Mutating a nanobody against deazaflavin-dependent nitroreductase

The target is deazaflavin-dependent nitroreductase from Actinomycetes: MAYLRIDGKLIVIGSFAGADVNPAWVHNLRANPAAHVEIGTESFDVIARELPPAERDAAFPKITAAAPGFGDYQAKTTRVIPLFELQPTN

The starting nanobody, numbered sequentially along its chain: QVQLQESGGGLVQAGGSLRLSCAASGSAFSFSSVGWYRQAPGKQREFVAISFIFFKIFAGSVKGRFTISRDNAKNTVYLQMNSLEPEDTAVYYCNVPPNKGDYWGQGTQVTVSA

Backbone model:
């Protein structure tokens, strides 16, 4: 379970170790995309944007290059693992 | 198999504080991710916070009032709830999502009186 910075964007992966179902937080983030994030000593408000299929497919090679385990997780399940961009609202 | 036990709930006046604990047992337990959720009577279970190893996400409704900490030696995650409001009244659950489904505790009741 990780976050990544891809092309200056903060991306979170809606998976837990290749599980066949979305984690509960994925469902809640879809319903209520406004959130507060803490990373290291930084904190900021975000709006979570689920990547549409075209953007997800375009991002996939960059994500697997940065997090090689993600390809393994996706291969273990038939569900499409959702990706969210966390957009700072300042 | 992971077993989760929430504790630390109770009755508190508005403006008060409580610290909830989520203690886990089982060979697969690591604190790679632990979530806190709550369910008020007649409402759907809602997300409160999740802690990953290097980052945390909080629902906007608890921003600045709730924090998460970990004690890996005790296999325990804490939810510190400050500035409690009557709207925070709910059963609070912790959750560790495994590969084949979510593990949930039995919940702990938090009641905030006006």

All structures and effects here are model predictions, and none has been checked by experiment.

1. S33→L + F58→P + N99→H. In the binder, S33 of CDR1 grazes target F16, N99 of CDR3 rests on target A17, and F58 of CDR2 lies against target H36 and E38, with a backbone hydrogen bond to H36. The predicted effect on binding is a severe impairment. The mutant has no reliable pose. Proline lacks an amide hydrogen and could disrupt the backbone pairing, though the other mutations may contribute.

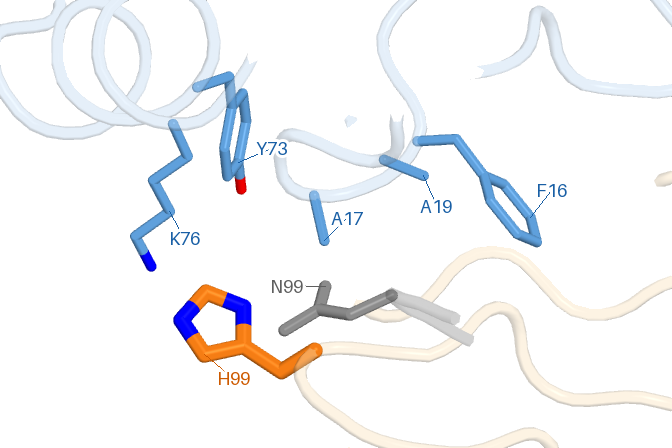
N99→H near target F16, A17 and A19, with the old side chain gray, the new one orange and the target's residues blue. Throughout, dashed lines are the polar contacts of just the one model drawn; the description keeps to bonds found in a majority of the models.

2. F54→G + F55→R + F58→M. All three are in CDR2: F54 skims target Y3 and E38 to G40, F55 sits against target A2, Y3, V12 and I39, and F58 covers target H36 and E38. Relative to the running best, this mutant is predicted to bind far worse. It finds no convincing placement. Three rings go at once, and arginine seems a poor match for a largely hydrophobic patch.

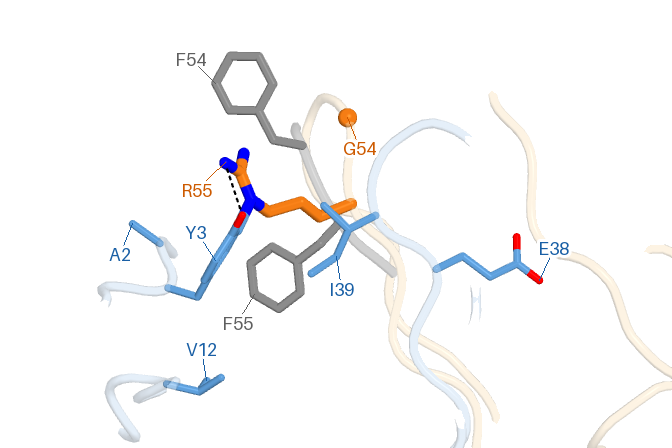
F55→R and F54→G near target Y3, V12, E38 and I39.

3. S32→G + F52→W + I57→P. Binder S32 brushes target F16, F52 contacts target M1 and W25, and I57 lightly touches the target's A35 to V37 strand. The predicted hold on the target is much looser. No binding mode is well supported. Tryptophan may be too large, or proline may distort the stretch of CDR2 that pairs with that strand.

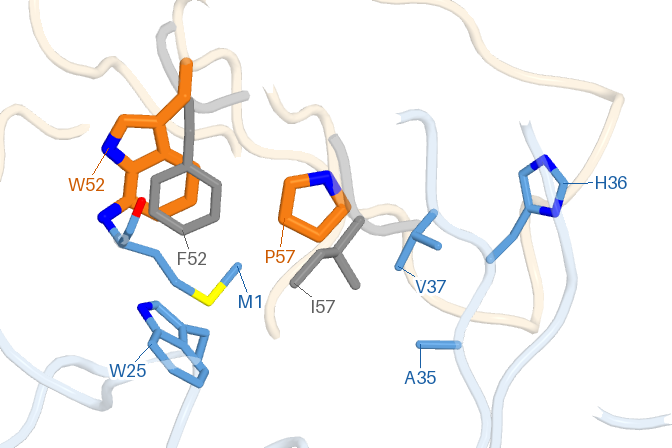
F52→W and I57→P near target M1, W25 and A35 to V37.

4. S33→L + I57→S + N99→Y. The original side chains lie near target F16, along target A35 to V37 and on target A17, respectively. Predicted binding worsens sharply. Again the model cannot place the binder with confidence. The old contacts are modest and explain little, although crowding at 33 or 99, or lost hydrophobic bulk at 57, is plausible.

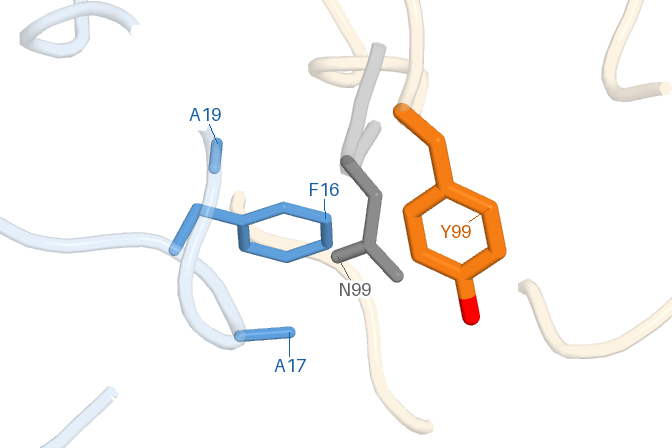
N99→Y, laid onto the earlier design's pose, near target F16, A17 and A19.

5. F55→G + I57→N + P97→I. Binder F55 occupies the patch around target Y3, V12 and I39, I57 borders target V37, and P97 of CDR3 leans on target F16. On this target, the set is modelled as a major impairment. No dependable pose emerges. Removing two hydrophobic side chains from CDR2 could be the cause, but P97→I cannot be excluded.

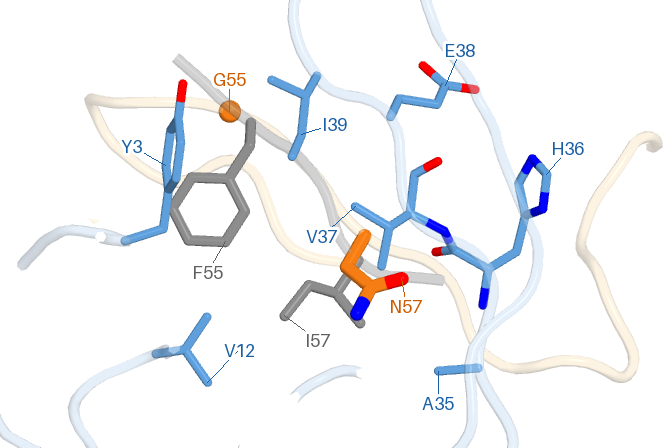
F55→G and I57→N, laid onto the earlier design's pose, near target Y3, V12, V37 and I39.

6. K56→M + P97→L + D102→G. Binder K56 pairs backbone to backbone with target E38, P97 meets target F16, and D102 just reaches target A24. Compared with the running best, the mutant is expected to bind about the same, so it is not kept. M56 preserves the backbone bond, which evidently needs no lysine. L97 moves onto target W25 and binder P98 takes over F16, while G102 makes no steady contact. Gains and losses in the framework may roughly cancel.

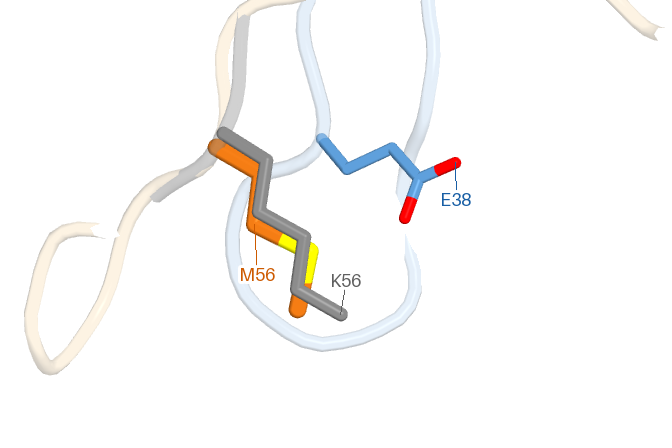
K56→M beside target E38.

7. S32→R + I50→V + I57→P. Binder S32 is marginally in contact with target F16, I50 of CDR2 presses on target W25, and I57 runs beside target A35 to V37. The expected grip is far looser. There is no trustworthy pose. Valine may fall short of the tryptophan, but every mutant so far that replaces I57 has lost its pose, which suggests that residue matters more than its light contacts imply.

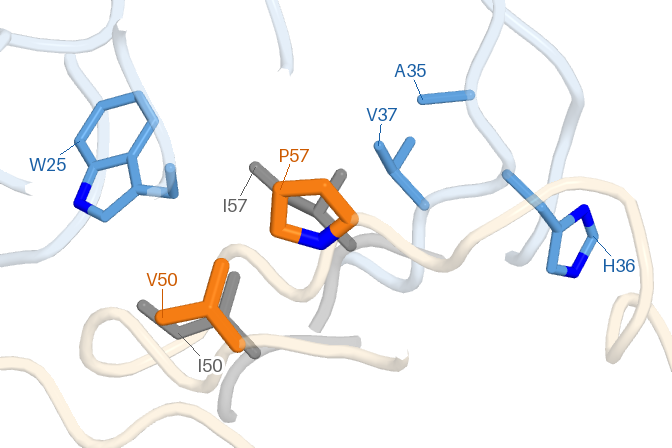
I57→P and I50→V near target W25 and A35 to V37.

8. K56→S + P97→G + D102→G. The starting residues supply, in order, the backbone bond to target E38, contact with target F16 and a faint touch on target A24. Predicted binding holds about level, and the running best is unchanged. The pose shifts, yet S56 still pairs with E38. G97 forms a backbone bond to target A24 and binder V96 covers F16, while binder Y37 and W104 come off A24. CDR3 seems able to trade one arrangement for another.

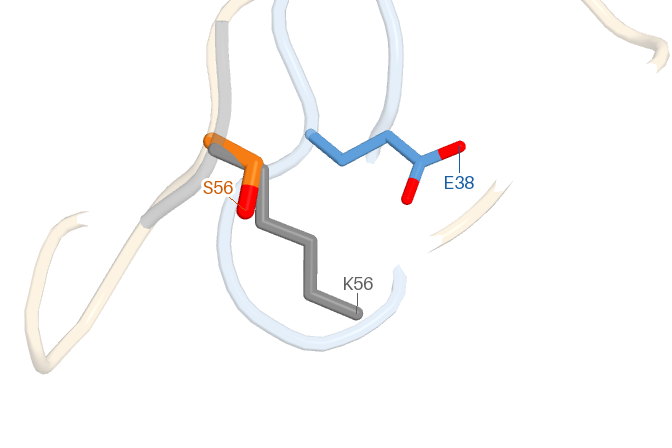
K56→S beside target E38.

9. I50→F + F52→Y + F55→Y. Binder I50 touches target W25, F52 spans target M1 and W25, and F55 lies on target A2, Y3, V12 and I39. The computed result is a large impairment. The complex is no longer modelled with confidence. Every side chain grows, and two hydroxyls are added at largely nonpolar contacts, so crowding or buried polarity could be responsible.

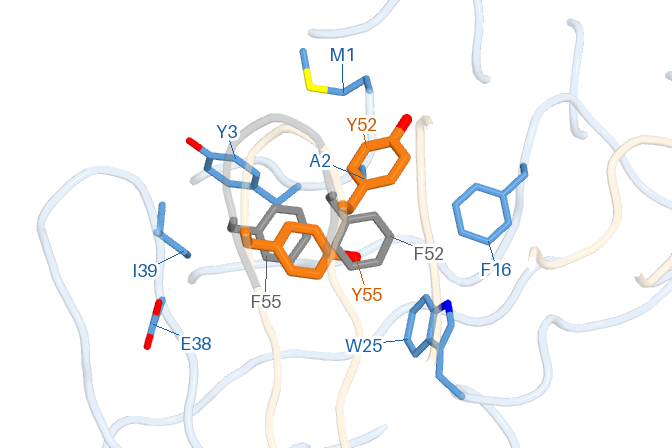
F55→Y and F52→Y near target M1, Y3, W25 and I39.

10. S33→T + F58→Y + P97→E. Binder S33 grazes target F16, P97 rests against it, and F58 lies over target H36 and E38. Relative to the starting design, this mutant is predicted to bind better, and it becomes the running best. T33 hydrogen-bonds to the backbone of target M1, Y58 keeps all the phenylalanine's contacts, and E97 stays on F16. Binder I50 also gains target M1, and framework F47 engages target N28 and L29, though F52 leaves target W25. Better anchoring around M1 may explain the gain, but no mutation is isolated.

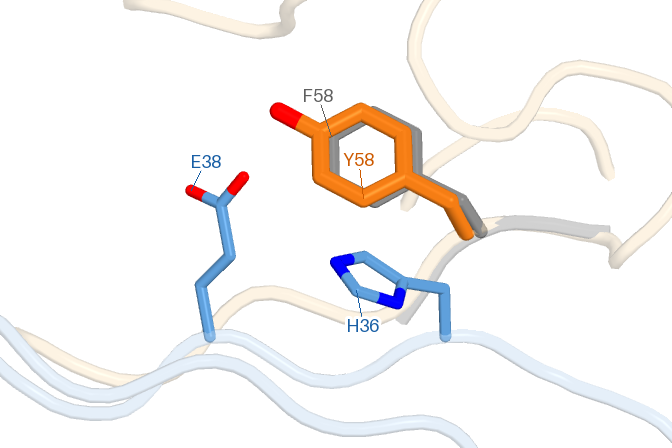
F58→Y against target H36 and E38.

11. F52→D + F54→H + D102→E. In the running best, F52 contacts target M1, A2 and Y3, F54 has a backbone bond to target G40, and D102 sits on target F16. The modelled hold is neither tighter nor looser, and the mutations are dropped. D52 hardly reaches the target and binder E97 leaves F16, but H54 keeps the G40 bond and E102 adds one to the backbone of target A24. Either the ring at 52 is dispensable or its loss is offset.

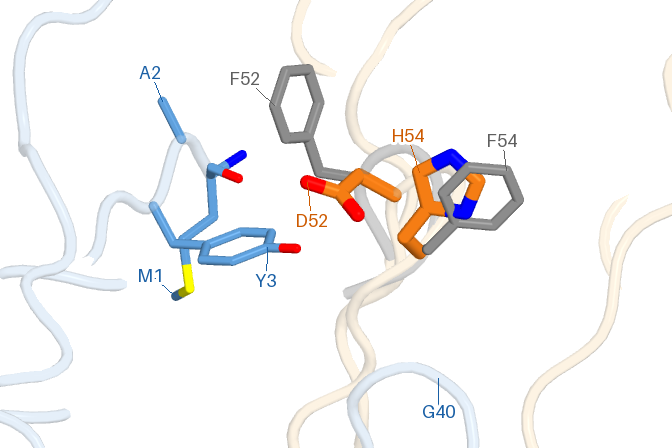
F54→H and F52→D near target M1, A2, Y3 and G40.

12. F54→L + F55→G + K100→L. Binder F54 bonds to target G40, F55 now nestles among target M1, Y3, V12, V37, I39 and L86, and K100 lies on target A19. Predicted binding worsens. L54 touches target Y3 but loses the G40 bond, G55 only skims target E38 and I39, and L100 gives up A19. Emptying the hydrophobic pocket at 55 is the likeliest cost, though not the only one.

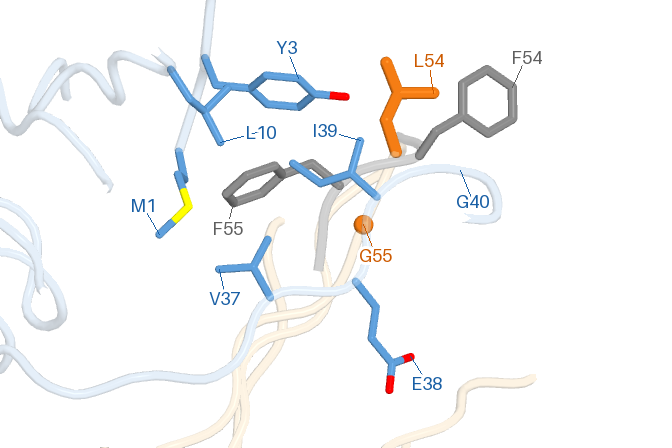
F55→G and F54→L near target Y3, V37, I39 and G40.

13. F54→R + E97→Y + G101→V. Binder F54 pairs with target G40, E97 contacts target F16, and G101 passes close to target F16 and A19. Together these mutations are a predicted impairment. R54 retains the backbone bond, but Y97 exchanges F16 for target P23, and V101 has no lasting contact. Binder I50 and I57 also lose their packing on target M1 and A35. A reshaped CDR3 may be unsettling the rest of the interface.

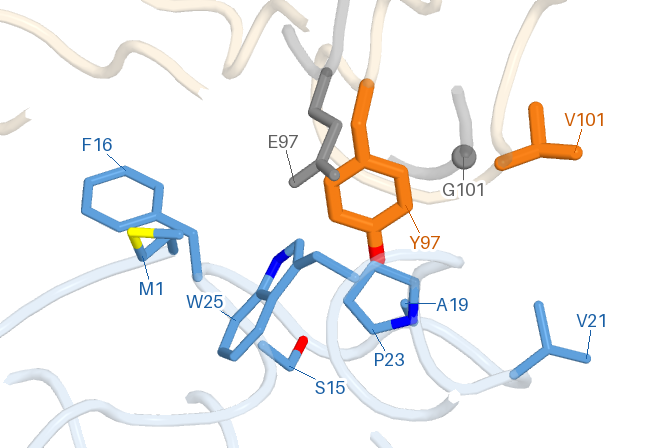
E97→Y and G101→V near target F16, A19 and P23.

14. I53→L + F55→L + N99→E. Binder I53 has no steady target contact, F55 fills the pocket between target Y3, V12 and I39, and N99 brushes target F16 and A17. Against the running best, this mutant is expected to bind better, and it is carried forward. L53 and L55 both lie on target Y3, L55 keeps target I39, and E99 stays peripheral. Binder F54 gains a backbone bond to Y3 and T33 settles on target M1, while I57 loosens from target A35 and V37. The smaller leucine at 55 may let the loop close around Y3.

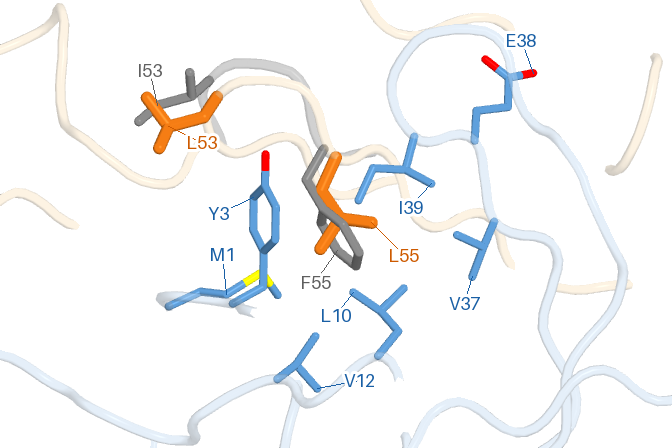
F55→L and I53→L near target Y3, V12 and I39.

15. F54→M + K56→N + E97→M. Binder F54 makes backbone bonds to target Y3 and G40, K56 makes one to target E38, and E97 leans on target F16. The predicted hold is tighter, making this the running best. Those backbone bonds all persist. M54 adds packing on G40, N56 and the neighbouring Y58 each add a hydrogen bond to E38, and M97 bridges F16 and target P23. Neutral donors plausibly suit the glutamate, and methionine the nonpolar patch, but their shares cannot be separated.

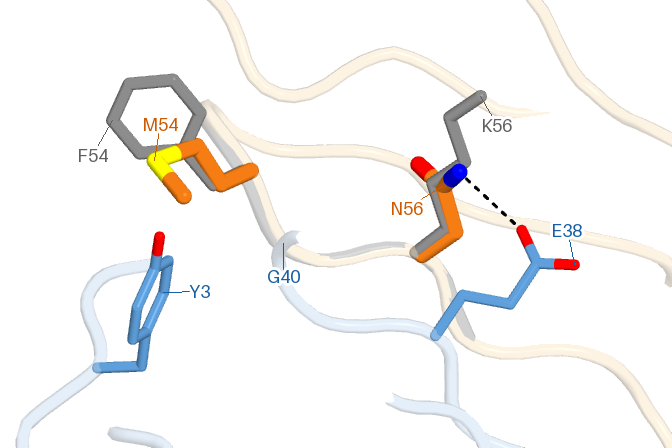
F54→M and K56→N near target Y3, E38 and G40.

16. I50→L + L55→F + Y58→K. Binder I50 contacts target M1 and W25, L55 contacts target Y3 and I39, and Y58 both lies on and hydrogen-bonds to target H36 and E38. Computed binding worsens greatly. F55 refills its old pocket and K58 forms a salt bridge with E38, but L50 loses M1, and binder F52 and L53 come off target A2 and Y3. The salt bridge apparently cannot repay the loss of the ring at 58 and of packing near the target's N-terminus.

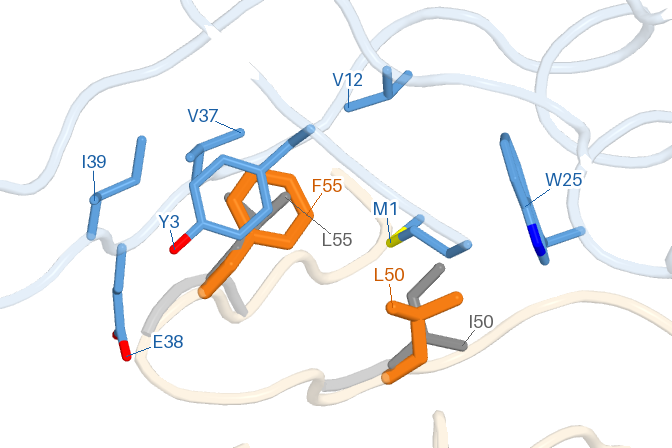
L55→F and I50→L near target M1, Y3, W25 and I39.

17. T33→H + L53→Q + L55→V. Binder T33 touches target M1 and bonds to its backbone, L53 lies on target Y3, and L55 on target Y3 and I39. The combination is modelled as a severe impairment. H33 turns toward target F16, P23 and W25, while Q53 and binder F52 lose Y3. V55 keeps the leucine's partners, and binder E99 gains a salt bridge to target K76. The damage likely comes from releasing M1 and much of Y3.

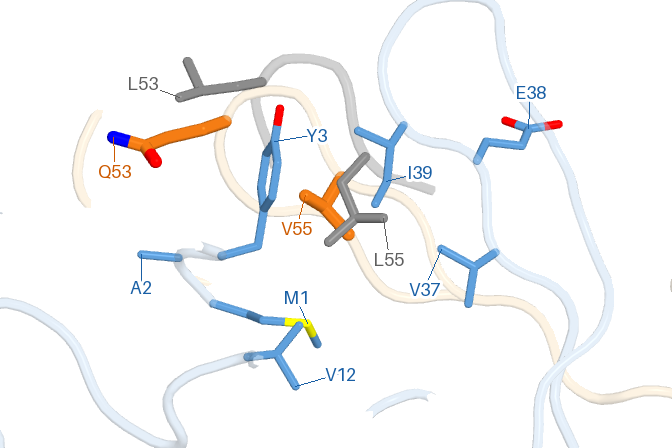
L55→V and L53→Q near target M1, A2, Y3 and I39.

18. N56→T + I57→D + G101→L. Binder N56 hydrogen-bonds to target E38, I57 sits loosely among target M1, V12, A35 to V37 and L86, and G101 grazes target F16. Relative to the running best, the mutant is predicted to bind far worse. No credible pose remains. Aspartate would put a charge in mostly hydrophobic surroundings, a likely penalty, although the other two mutations may add to it.

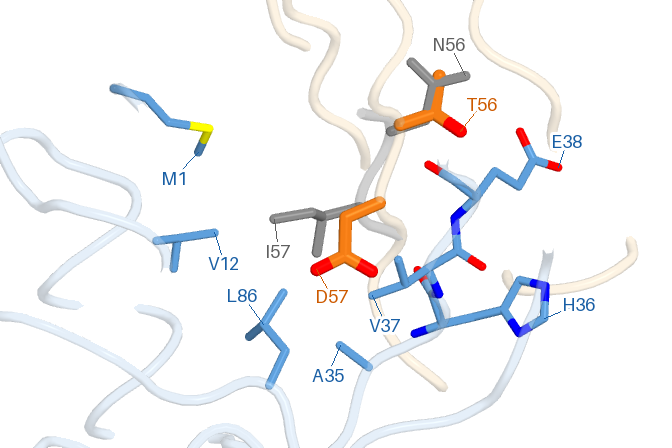
I57→D and N56→T, laid onto the earlier design's pose, near target M1, V12, V37, E38 and L86.

The best design overall is mutant 15, which builds on mutants 10 and 14. It is predicted to bind far better than the start, with a moderately confident interface: QVQLQESGGGLVQAGGSLRLSCAASGSAFSFSTVGWYRQAPGKQREFVAISFLMLNIYAGSVKGRFTISRDNAKNTVYLQMNSLEPEDTAVYYCNVMPEKGDYWGQGTQVTVSA

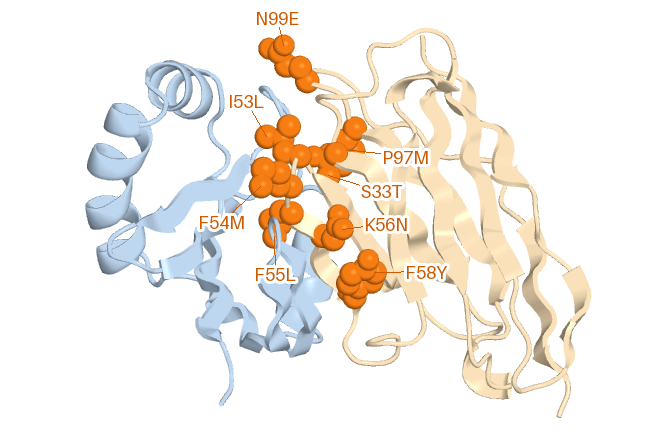
The final complex, with the target pale blue, the binder pale orange and side chains that differ from the start as orange spheres.

The predictions favor a binder whose CDR2 pairs along the target's backbone, with positions 54, 56 and 58 bonding to target G40, E38 and H36. Position 54 tolerates varied side chains, while asparagine at 56 and tyrosine at 58 add hydrogen bonds to E38. Around the target's N-terminus, the favored arrangement is a small polar T33 and hydrophobic I50 on M1, with leucines at 53 and 55 on Y3. In CDR3, a flexible nonpolar residue at 97 covers target F16 and P23. The framework also contributes: Y37 and W104 on target A24, F47 on target N28 and L29, and K63 in a salt bridge with target D45.

Since the mutations always came in threes, the warnings are inferences. Every mutant that replaced binder I50, I57 or G101 is predicted to bind worse, as is every one with a bulky residue at 33, with glycine or a polar side chain at 55, or without a ring at 58. The predictions also argue against giving up contact with target M1 and Y3 in exchange for a new salt bridge.